# Antibody substitutions against a Bradyrhizobium DUF6894 protein

The surface this antibody Fv covers on its target, a DUF6894 domain-containing protein from Bradyrhizobium, spans a helical face and the neighbouring strands and loops. All structures and effects described here are computed predictions, untested by experiment.

Target sequence: MSHFYFDIWDGEALVVDEEGLDLVSQRAAEVEAALSLADMARQLEPLASSDGLAVNVRDANGPVLRAIFVGKRVHSIN

Starting antibody: VH: QVQLVQSGAEVKKPGASVKVSCKAFGYTSTNHNIHWVRQAPGQGLEWVGWISRKSGETNYAQKFQGRVTMTRDTSISTAYMELSRLRSDDTAVYYCARTHGPVRYFNIWGQGTMVTVSS VL: DIQMTQSPSSVSASVGDRVTIACRASESIEIRLNWYQQRPGKAPQLLIYAADLLQSGVPSRFSGSGSGTDFTLTINSLQPEDFATYYCQQSSGNPSTFGGGTKLEIK

Predicted structure:
């Protein structure tokens, strides 16, 4: 079990996670970062920010991984 | 370490309103959404809505649209849910719960507030 | 809205038994399925998130599986403290919705 911090780049600002989450493994942190990034990407407004989104994961020893989405609007499909 | 503490039980008459508070302790970041979930006696969990502590943006379940108002006061780390035009089937325990940043599961719950609506 | 159907609504079992609880989503939610335990008179507590990841402090006798629309929670070797109500919750759509619950009772 380890404590991970999830810093968020939302296209406008970096939101630093000062609280963190206890997760059972680094794999759990990777899954959480990926799901969070995908959920944020699904909520982007069309043609809004195109600077992308990022989830930066840290632990007590520093950076662990970075998940990145390069900005793209979501479209309805017929 | 992080705790959500809710206001005490309320007894109300039909037609009244109730306002439940949910105060965060331990960590005061405003980047977390507060969700409200209720549970009628002997029944399951029913999502009421959420409020962004940072922006104040709200989202309500359609069932409660027009009767529920969620607000927050970031200076005291407190979120509120007000439910108006109460009826007997609004009798329930009302929970606040928090997600962590962009995650969408509830890892921290308040202790619940019993709201009883009776004549 | 995404509907969550949970089965069975109740189950009787003995200490030491293995129990499996099912949850089905009305549309694919990929792995965005979470499980909660609620003991009588208490708030729900998170057990499992992302279909199969245990929350910190949850005993290894709990496990989750599934993806898409069909998910299961399995409790191996039931303990006295496991007699509670279990809820699944999808976190894919807005609003997020819960299953109807499964009450696990002592036999």
């Amino acid at each position: 079990m380890s404590h991970f911090y999830f810093d968020i780049w939302d296209g406008e600002a970096l939101v630093v996670d000062e609280e963190g989450l206890d997760l059972v493994s680094q794999r759990a942190a990777e899954v959480e970062a990926a799901l969070s990034l995908a959920d944020m990407a699904r909520q982007l407004e069309p043609l809004a920010s195109s600077d992308g989104l990022a989830v930066n994961v840290r632990d007590a020893n520093g950076p662990v991984l970075r998940a990145i989405f390069v900005g793209k609007r979501v479209h309805s499909i017929n | 370490q992080v705790q959500l503490v809710q206001s005490g039980a309320e007894v109300k008459k039909p037609g009244a309103s109730v306002k439940v508070s949910c105060k965060a302790f331990g960590y005061t970041s405003t980047n977390h959404n507060i969700h409200w979930v209720r549970q009628a006696p002997g029944q399951g969990l029913e999502w009421v809505g959420w409020i962004s502590r940072k922006s104040g943006e709200t989202n309500y379940a359609q069932k409660f649209q027009g009767r529920v108002t969620m607000t927050r006061d970031t200076s005291i780390s407190t979120a509120y849910m007000e439910l108006s035009r109460l009826r007997s089937d609004d009798t329930a325990v009302y929970y606040c719960a928090r997600t962590h940043g962009p995650v969408r599961y509830f890892n921290i719950w308040g202790q619940g507030t019993m709201v009883t609506v009776s004549s | 809205d995404i509907q969550m159907t949970q089965s069975p609504s109740s189950v009787s079992a003995s200490v030491g038994d293995r129990v499996t609880i099912a949850c089905r989503a009305s549309e694919s939610i990929e792995i965005r399925l979470n499980w909660y335990q609620q003991r009588p008179g208490k708030a729900p507590q998170l057990l499992i998130y992302a279909a199969d990841l245990l929350q910190s402090g949850v005993p290894s006798r709990f496990s989750g599986s599934g993806s898409g629309t069909d998910f299961t929670l399995t409790i191996n070797s039931l303990q006295p403290e496991d007699f509670a109500t279990y809820y699944c919750q999808q976190s894919s759509g807005n609003p997020s919705t819960f299953g109807g619950g499964t009450k696990l009772e002592i036999k």

Numbering is sequential along each chain, rather than by an antibody scheme. Each mutant is made from and compared with the incumbent, the best design so far. Its substitutions carry forward only if it becomes the incumbent.

## Heavy-chain Pro102Phe and light-chain Asp52Lys

Is this mutant predicted to bind worse than the starting antibody?

Result: Yes, it is worse. CDR-H3 trades a rigid proline for an aromatic ring, and a CDR-L2 charge is reversed. Neither antibody can be placed reliably on the target, so contacts offer no explanation.

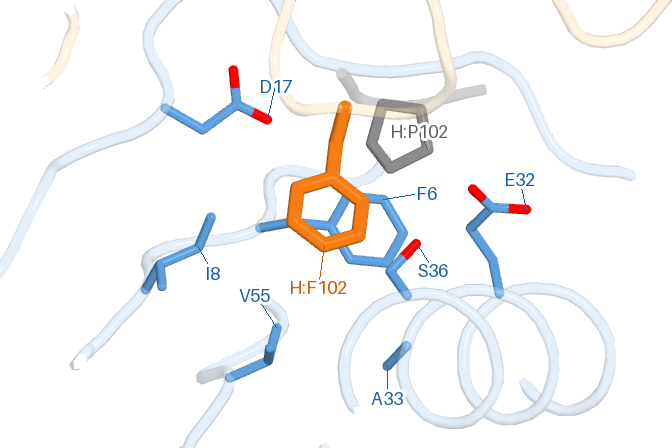
Heavy-chain Pro102Phe (old side chain gray, new orange) near target Phe6, Ile8 and Ser36 (blue), with the old binder laid onto the new pose. Here and below, any dashes link polar atoms that lie close in one sampled model; the text goes by what most predictions agree on, which may be fewer bonds.

## Light-chain Leu53Trp, Ser56Asp and Ser91Tyr

Are these substitutions good or bad for predicted binding?

Result: Bad. They add bulk and negative charge to CDR-L2 and a ring to CDR-L3. The pose remains uncertain, as does the cause.

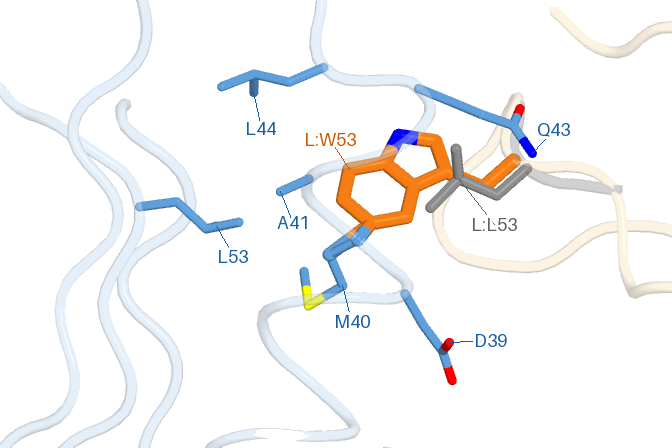
Light-chain Leu53Trp near target Met40, Gln43 and Leu44, with the old binder laid onto the new pose.

## Heavy-chain Arg104Tyr and light-chain Leu53Phe

In which direction does this pair push predicted binding?

Result: Downward. Aromatic rings replace a charged side chain and an aliphatic one, again with no dependable pose to interpret.

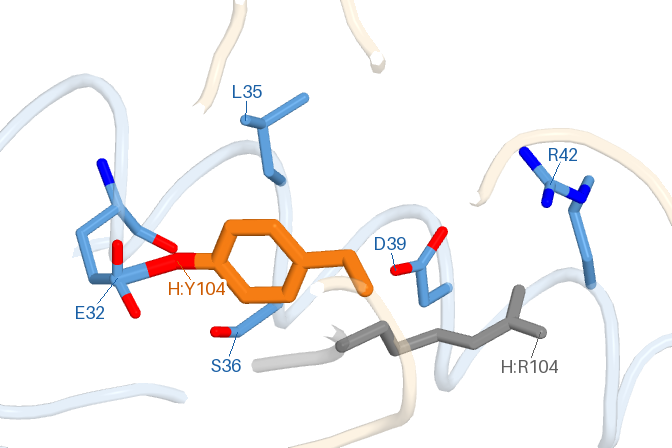
Heavy-chain Arg104Tyr with target Leu35, Asp39 and Arg42.

## Light-chain Leu53Ile

Is the Leu53Ile mutant expected to bind worse than the incumbent?

Result: No, it is better, and becomes the incumbent. A credible pose appears, with this CDR-L2 isoleucine resting against target Ala28 and Val31. Isoleucine branches nearer the backbone than leucine, which may suit this small hydrophobic patch on the helix.

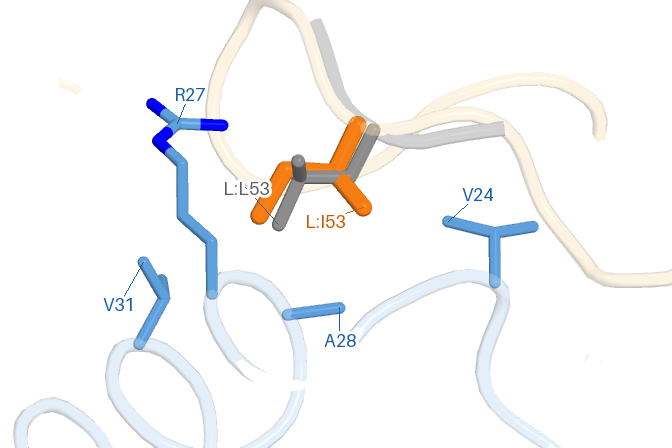
Light-chain Leu53Ile with target Ala28 and Val31.

## Heavy-chain Tyr105Phe and light-chain Ser92Tyr

Is this pair good or bad for modelled binding?

Result: Good, and both carry forward. Heavy-chain Phe105 still touches target Glu32 but lacks the hydroxyl that hydrogen-bonded to it. Light-chain Tyr92 keeps a backbone hydrogen bond to target Arg42 and adds packing against it. Elsewhere, heavy-chain Arg104 gains a salt bridge to target Asp39. Neither substitution can be credited alone.

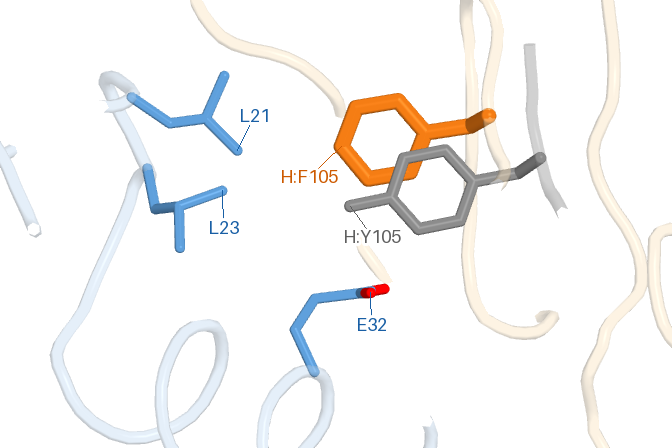
Heavy-chain Tyr105Phe with target Leu21, Leu23 and Glu32.

## Heavy-chain His100Lys and light-chain Arg32Tyr

Which way do these substitutions push computed binding?

Result: Sharply downward. In the incumbent, heavy-chain His100 hydrogen-bonds to target Asp17 and lies against Glu19, Gly20 and Leu21. Light-chain Arg32, in CDR-L1, forms salt bridges with target Glu32 and Asp39, which neutral tyrosine cannot do. The mutant has no reliable pose, and either change could be responsible.

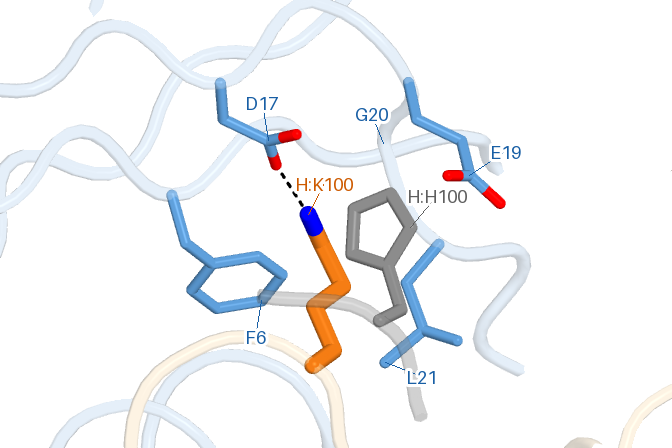
Heavy-chain His100Lys with target Asp17, Glu19 and Leu21.

## Heavy-chain His100Leu and Arg104Gln

Is this mutant predicted to bind worse than the incumbent?

Result: Yes, far worse. Its placement is uncertain. Leucine cannot supply histidine's hydrogen bond to target Asp17, and glutamine cannot supply arginine's salt bridge to target Asp39, so CDR-H3 plausibly loses two anchors.

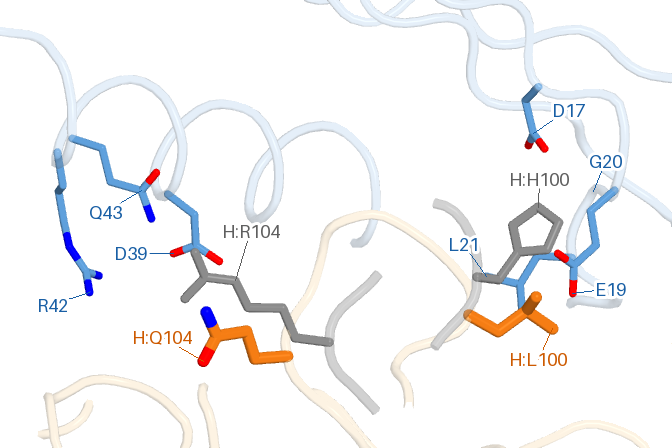
Heavy-chain His100Leu and Arg104Gln with target Asp17, Glu19, Asp39 and Arg42.

## Heavy-chain His100Pro and light-chain Arg32Tyr

Is this combination good or bad for predicted binding?

Result: Very bad. No trustworthy pose emerges. Proline cannot donate a hydrogen bond to target Asp17 and may distort CDR-H3, but its effect is inseparable from losing the light-chain arginine's salt bridges.

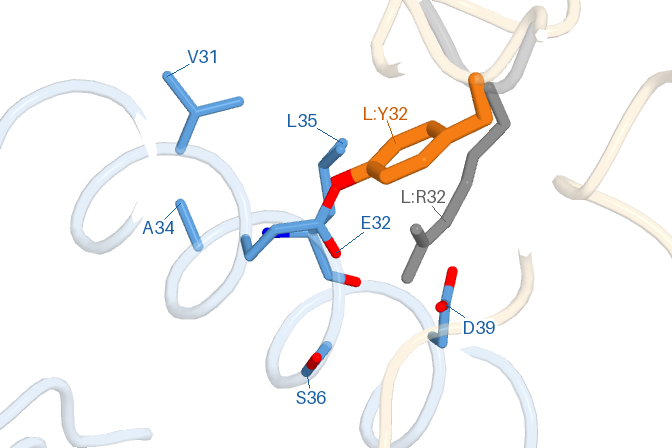
Light-chain Arg32Tyr near target Glu32, Leu35 and Asp39, with the mutant laid onto the earlier design's pose.

## Light-chain Gly93Ser

In which direction does Gly93Ser push modelled binding?

Result: Upward, giving a new incumbent. Neither residue at this CDR-L3 position contacts the target consistently. Elsewhere, light-chain Glu30 gains a salt bridge to target Arg42, while light-chain Tyr49 loses contact with target Leu23. Serine is less flexible than glycine and may help indirectly by steadying the loop.

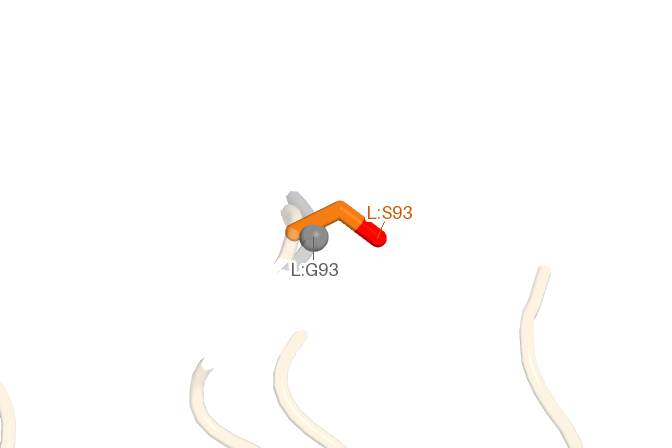
Light-chain Gly93Ser, with no target residue close enough to draw.

## Heavy-chain His100Lys, Val103Gly and Phe106Tyr

Is this mutant expected to bind worse than the incumbent?

Result: Yes, much worse. It cannot be positioned with confidence. Besides replacing the histidine that bonds to target Asp17, it removes the valine side chain lying against target Leu21 and Glu32. Heavy-chain Phe106 has no lasting target contact to lose, though changing it could affect the loop.

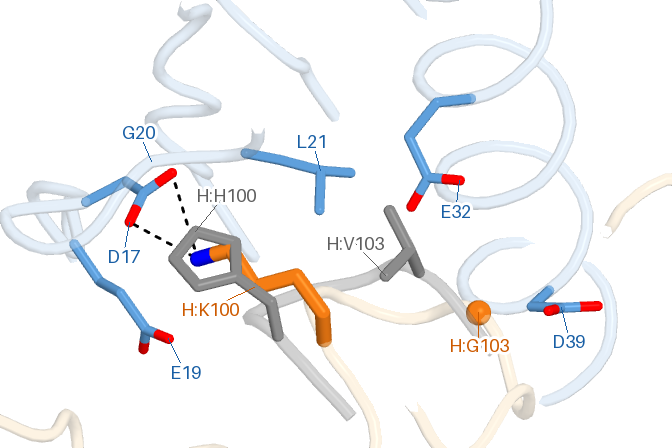
Heavy-chain His100Lys and Val103Gly with target Asp17, Leu21 and Glu32.

## Light-chain Leu54Pro and Ser56Asn

Is this CDR-L2 pair good or bad for computed binding?

Result: Good, and both carry forward. Light-chain Asn56 keeps serine's contact with target Met1, adds Asp22 and Leu23, and hydrogen-bonds to the target backbone at Asp22 and Val24. Proline, like leucine, only grazes target Val24. The added bonds, a stiffer loop or both may outweigh a lost salt bridge between light-chain Asp52 and target Arg27.

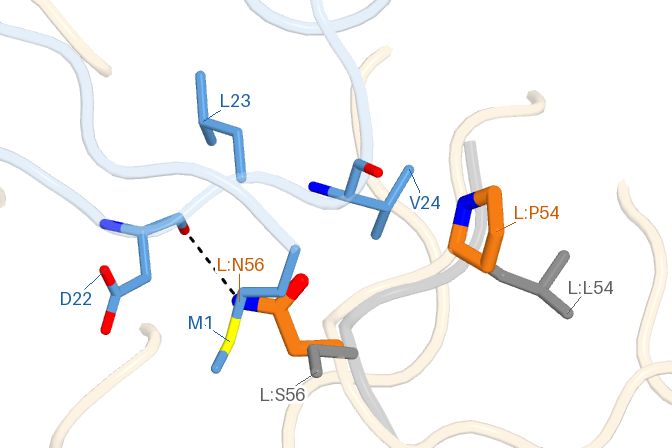
Light-chain Ser56Asn and Leu54Pro with target Met1, Asp22, Leu23 and Val24.

## Heavy-chain Phe105Tyr with light-chain Asn56Ser and Ser91Asp

Which way do these substitutions push predicted binding?

Result: Upward, and all three enter the incumbent. Heavy-chain Tyr105 recovers its hydrogen bond to target Glu32 and also meets Leu35. Light-chain Ser56 gives up asparagine's bonds to the target backbone, while light-chain Asp91 brushes target Arg42, perhaps with some electrostatic benefit. CDR-H3 contacts shift too, gaining target Ser36 through heavy-chain Val103 and target Met40 through heavy-chain Pro102. The individual contributions are unresolved.

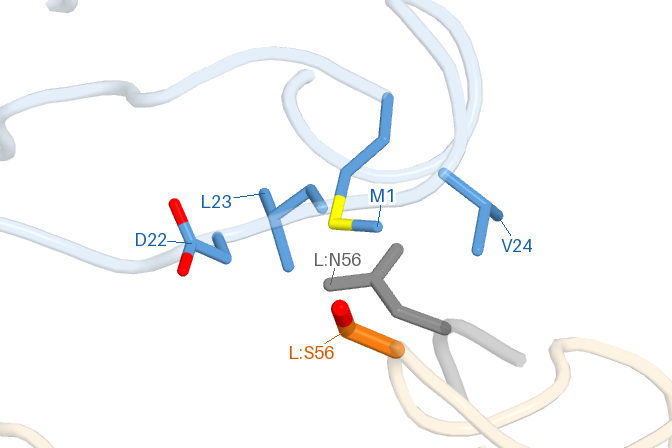
Light-chain Asn56Ser with target Met1, Asp22, Leu23 and Val24.

## Heavy-chain Tyr105Glu

Is the Tyr105Glu mutant predicted to bind worse than the incumbent?

Result: Yes, far worse. Tyrosine's hydrogen bond and packing give way to a negative charge beside target Glu32. Heavy-chain His100 also loses its hold on target Asp17, Glu19 and Gly20, suggesting that repulsion and the missing ring unsettle the wider loop.

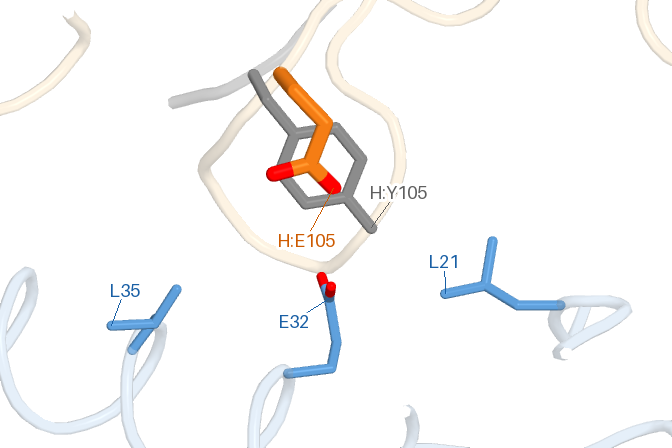
Heavy-chain Tyr105Glu with target Leu21, Glu32 and Leu35.

## Heavy-chain Pro102Asn and Asn107Ile

Is this pair good or bad for modelled binding?

Result: Very bad. Proline nestles against target Ile8, Ser36 and Met40, which asparagine only skims. Heavy-chain position 107 hardly reaches target Leu21 either way. A polar amide may fit the largely hydrophobic patch poorly, although that substitution is not tested alone.

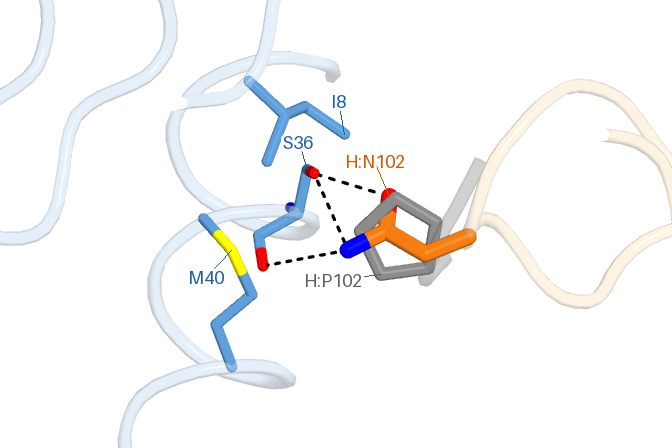
Heavy-chain Pro102Asn with target Ile8, Ser36 and Met40.

## Heavy-chain Arg104Tyr and light-chain Asp91Trp

In which direction does this pair push computed binding?

Result: Steeply downward. Arginine's salt bridge and packing with target Asp39 disappear, as does aspartate's glancing contact with target Arg42. Neither new ring engages the target steadily, so charge appears more useful here than bulk.

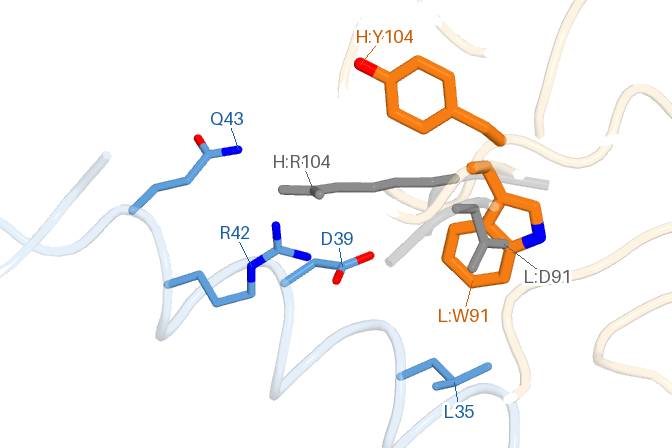
Heavy-chain Arg104Tyr and light-chain Asp91Trp with target Asp39 and Arg42.

## Heavy-chain His100Arg

Is the His100Arg mutant expected to bind worse than the incumbent?

Result: Yes, much worse. Arginine forms a salt bridge with target Asp17 and still touches Leu21, but loses histidine's packing against Glu19 and Gly20. Heavy-chain His32 also loses its hydrogen bond to target Glu19. This lone substitution suggests that histidine's compact shape matters more than charge pairing, consistent with the lysine, leucine and proline mutants.

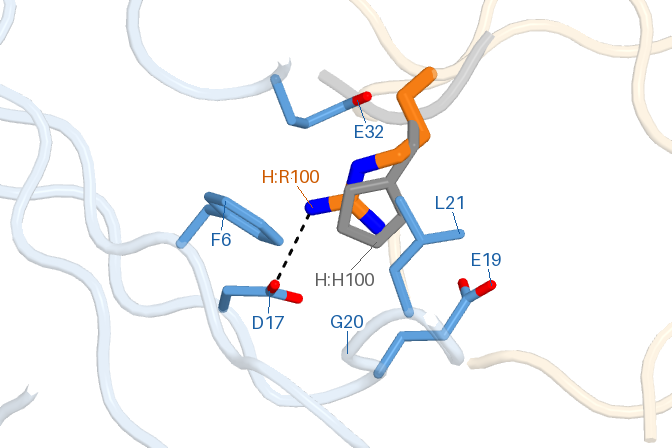
Heavy-chain His100Arg with target Asp17, Glu19, Gly20 and Leu21.

## Heavy-chain Trp50Tyr and light-chain Ser56Gly

Is this pair good or bad for predicted binding?

Result: Neither; it is about the same, and the incumbent stays. In CDR-H2, tryptophan's contact with target Gln43 becomes marginal with tyrosine. Serine's packing against target Met1 and Asp22 gives way to faint glycine contacts with Met1 and Val24. Both positions seem tolerant of smaller residues.

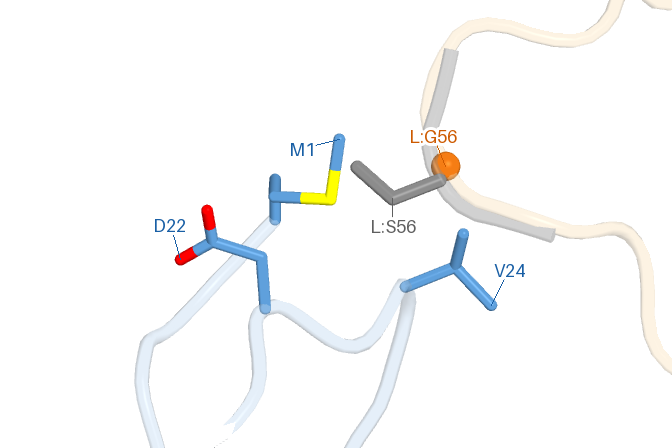
Light-chain Ser56Gly with target Met1, Asp22 and Val24.

## The overall best design

The last incumbent is predicted to bind far better than the start. It carries light-chain Leu53Ile, Leu54Pro, Ser91Asp, Ser92Tyr and Gly93Ser. Heavy-chain Tyr105 and light-chain Ser56 are back to their starting identities.

Final antibody: VH: QVQLVQSGAEVKKPGASVKVSCKAFGYTSTNHNIHWVRQAPGQGLEWVGWISRKSGETNYAQKFQGRVTMTRDTSISTAYMELSRLRSDDTAVYYCARTHGPVRYFNIWGQGTMVTVSS VL: DIQMTQSPSSVSASVGDRVTIACRASESIEIRLNWYQQRPGKAPQLLIYAADIPQSGVPSRFSGSGSGTDFTLTINSLQPEDFATYYCQQDYSNPSTFGGGTKLEIK

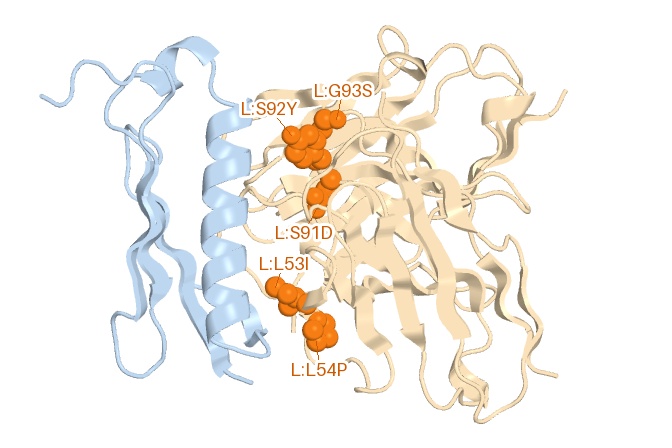
The final complex, with the target pale blue, the binder pale orange and side chains that differ from the start as orange spheres.

## What this target wants from a binder

The predictions favor an interface carried by CDR-H3. The clearest cases are histidine at heavy-chain 100, fitted against target Asp17 and Glu19 to Leu21, and an uncharged aromatic ring at heavy-chain 105, beside target Glu32. Combined substitutions also point to compact nonpolar residues at heavy-chain 102 and 103, and to arginines at heavy-chain 104 and light-chain 32, facing target Asp39.

Around that core, they favor isoleucine at light-chain 53, against target Ala28 and Val31, and serine at light-chain 93. Light-chain Pro54, Asp91 and Tyr92 are supported only in combination, while heavy-chain 50 and light-chain 56 appear more forgiving.

The predictions argue against placing an acid beside target Glu32, trading the salt-bridging arginines for neutral residues, or replacing heavy-chain His100, even with a positive charge that looks complementary.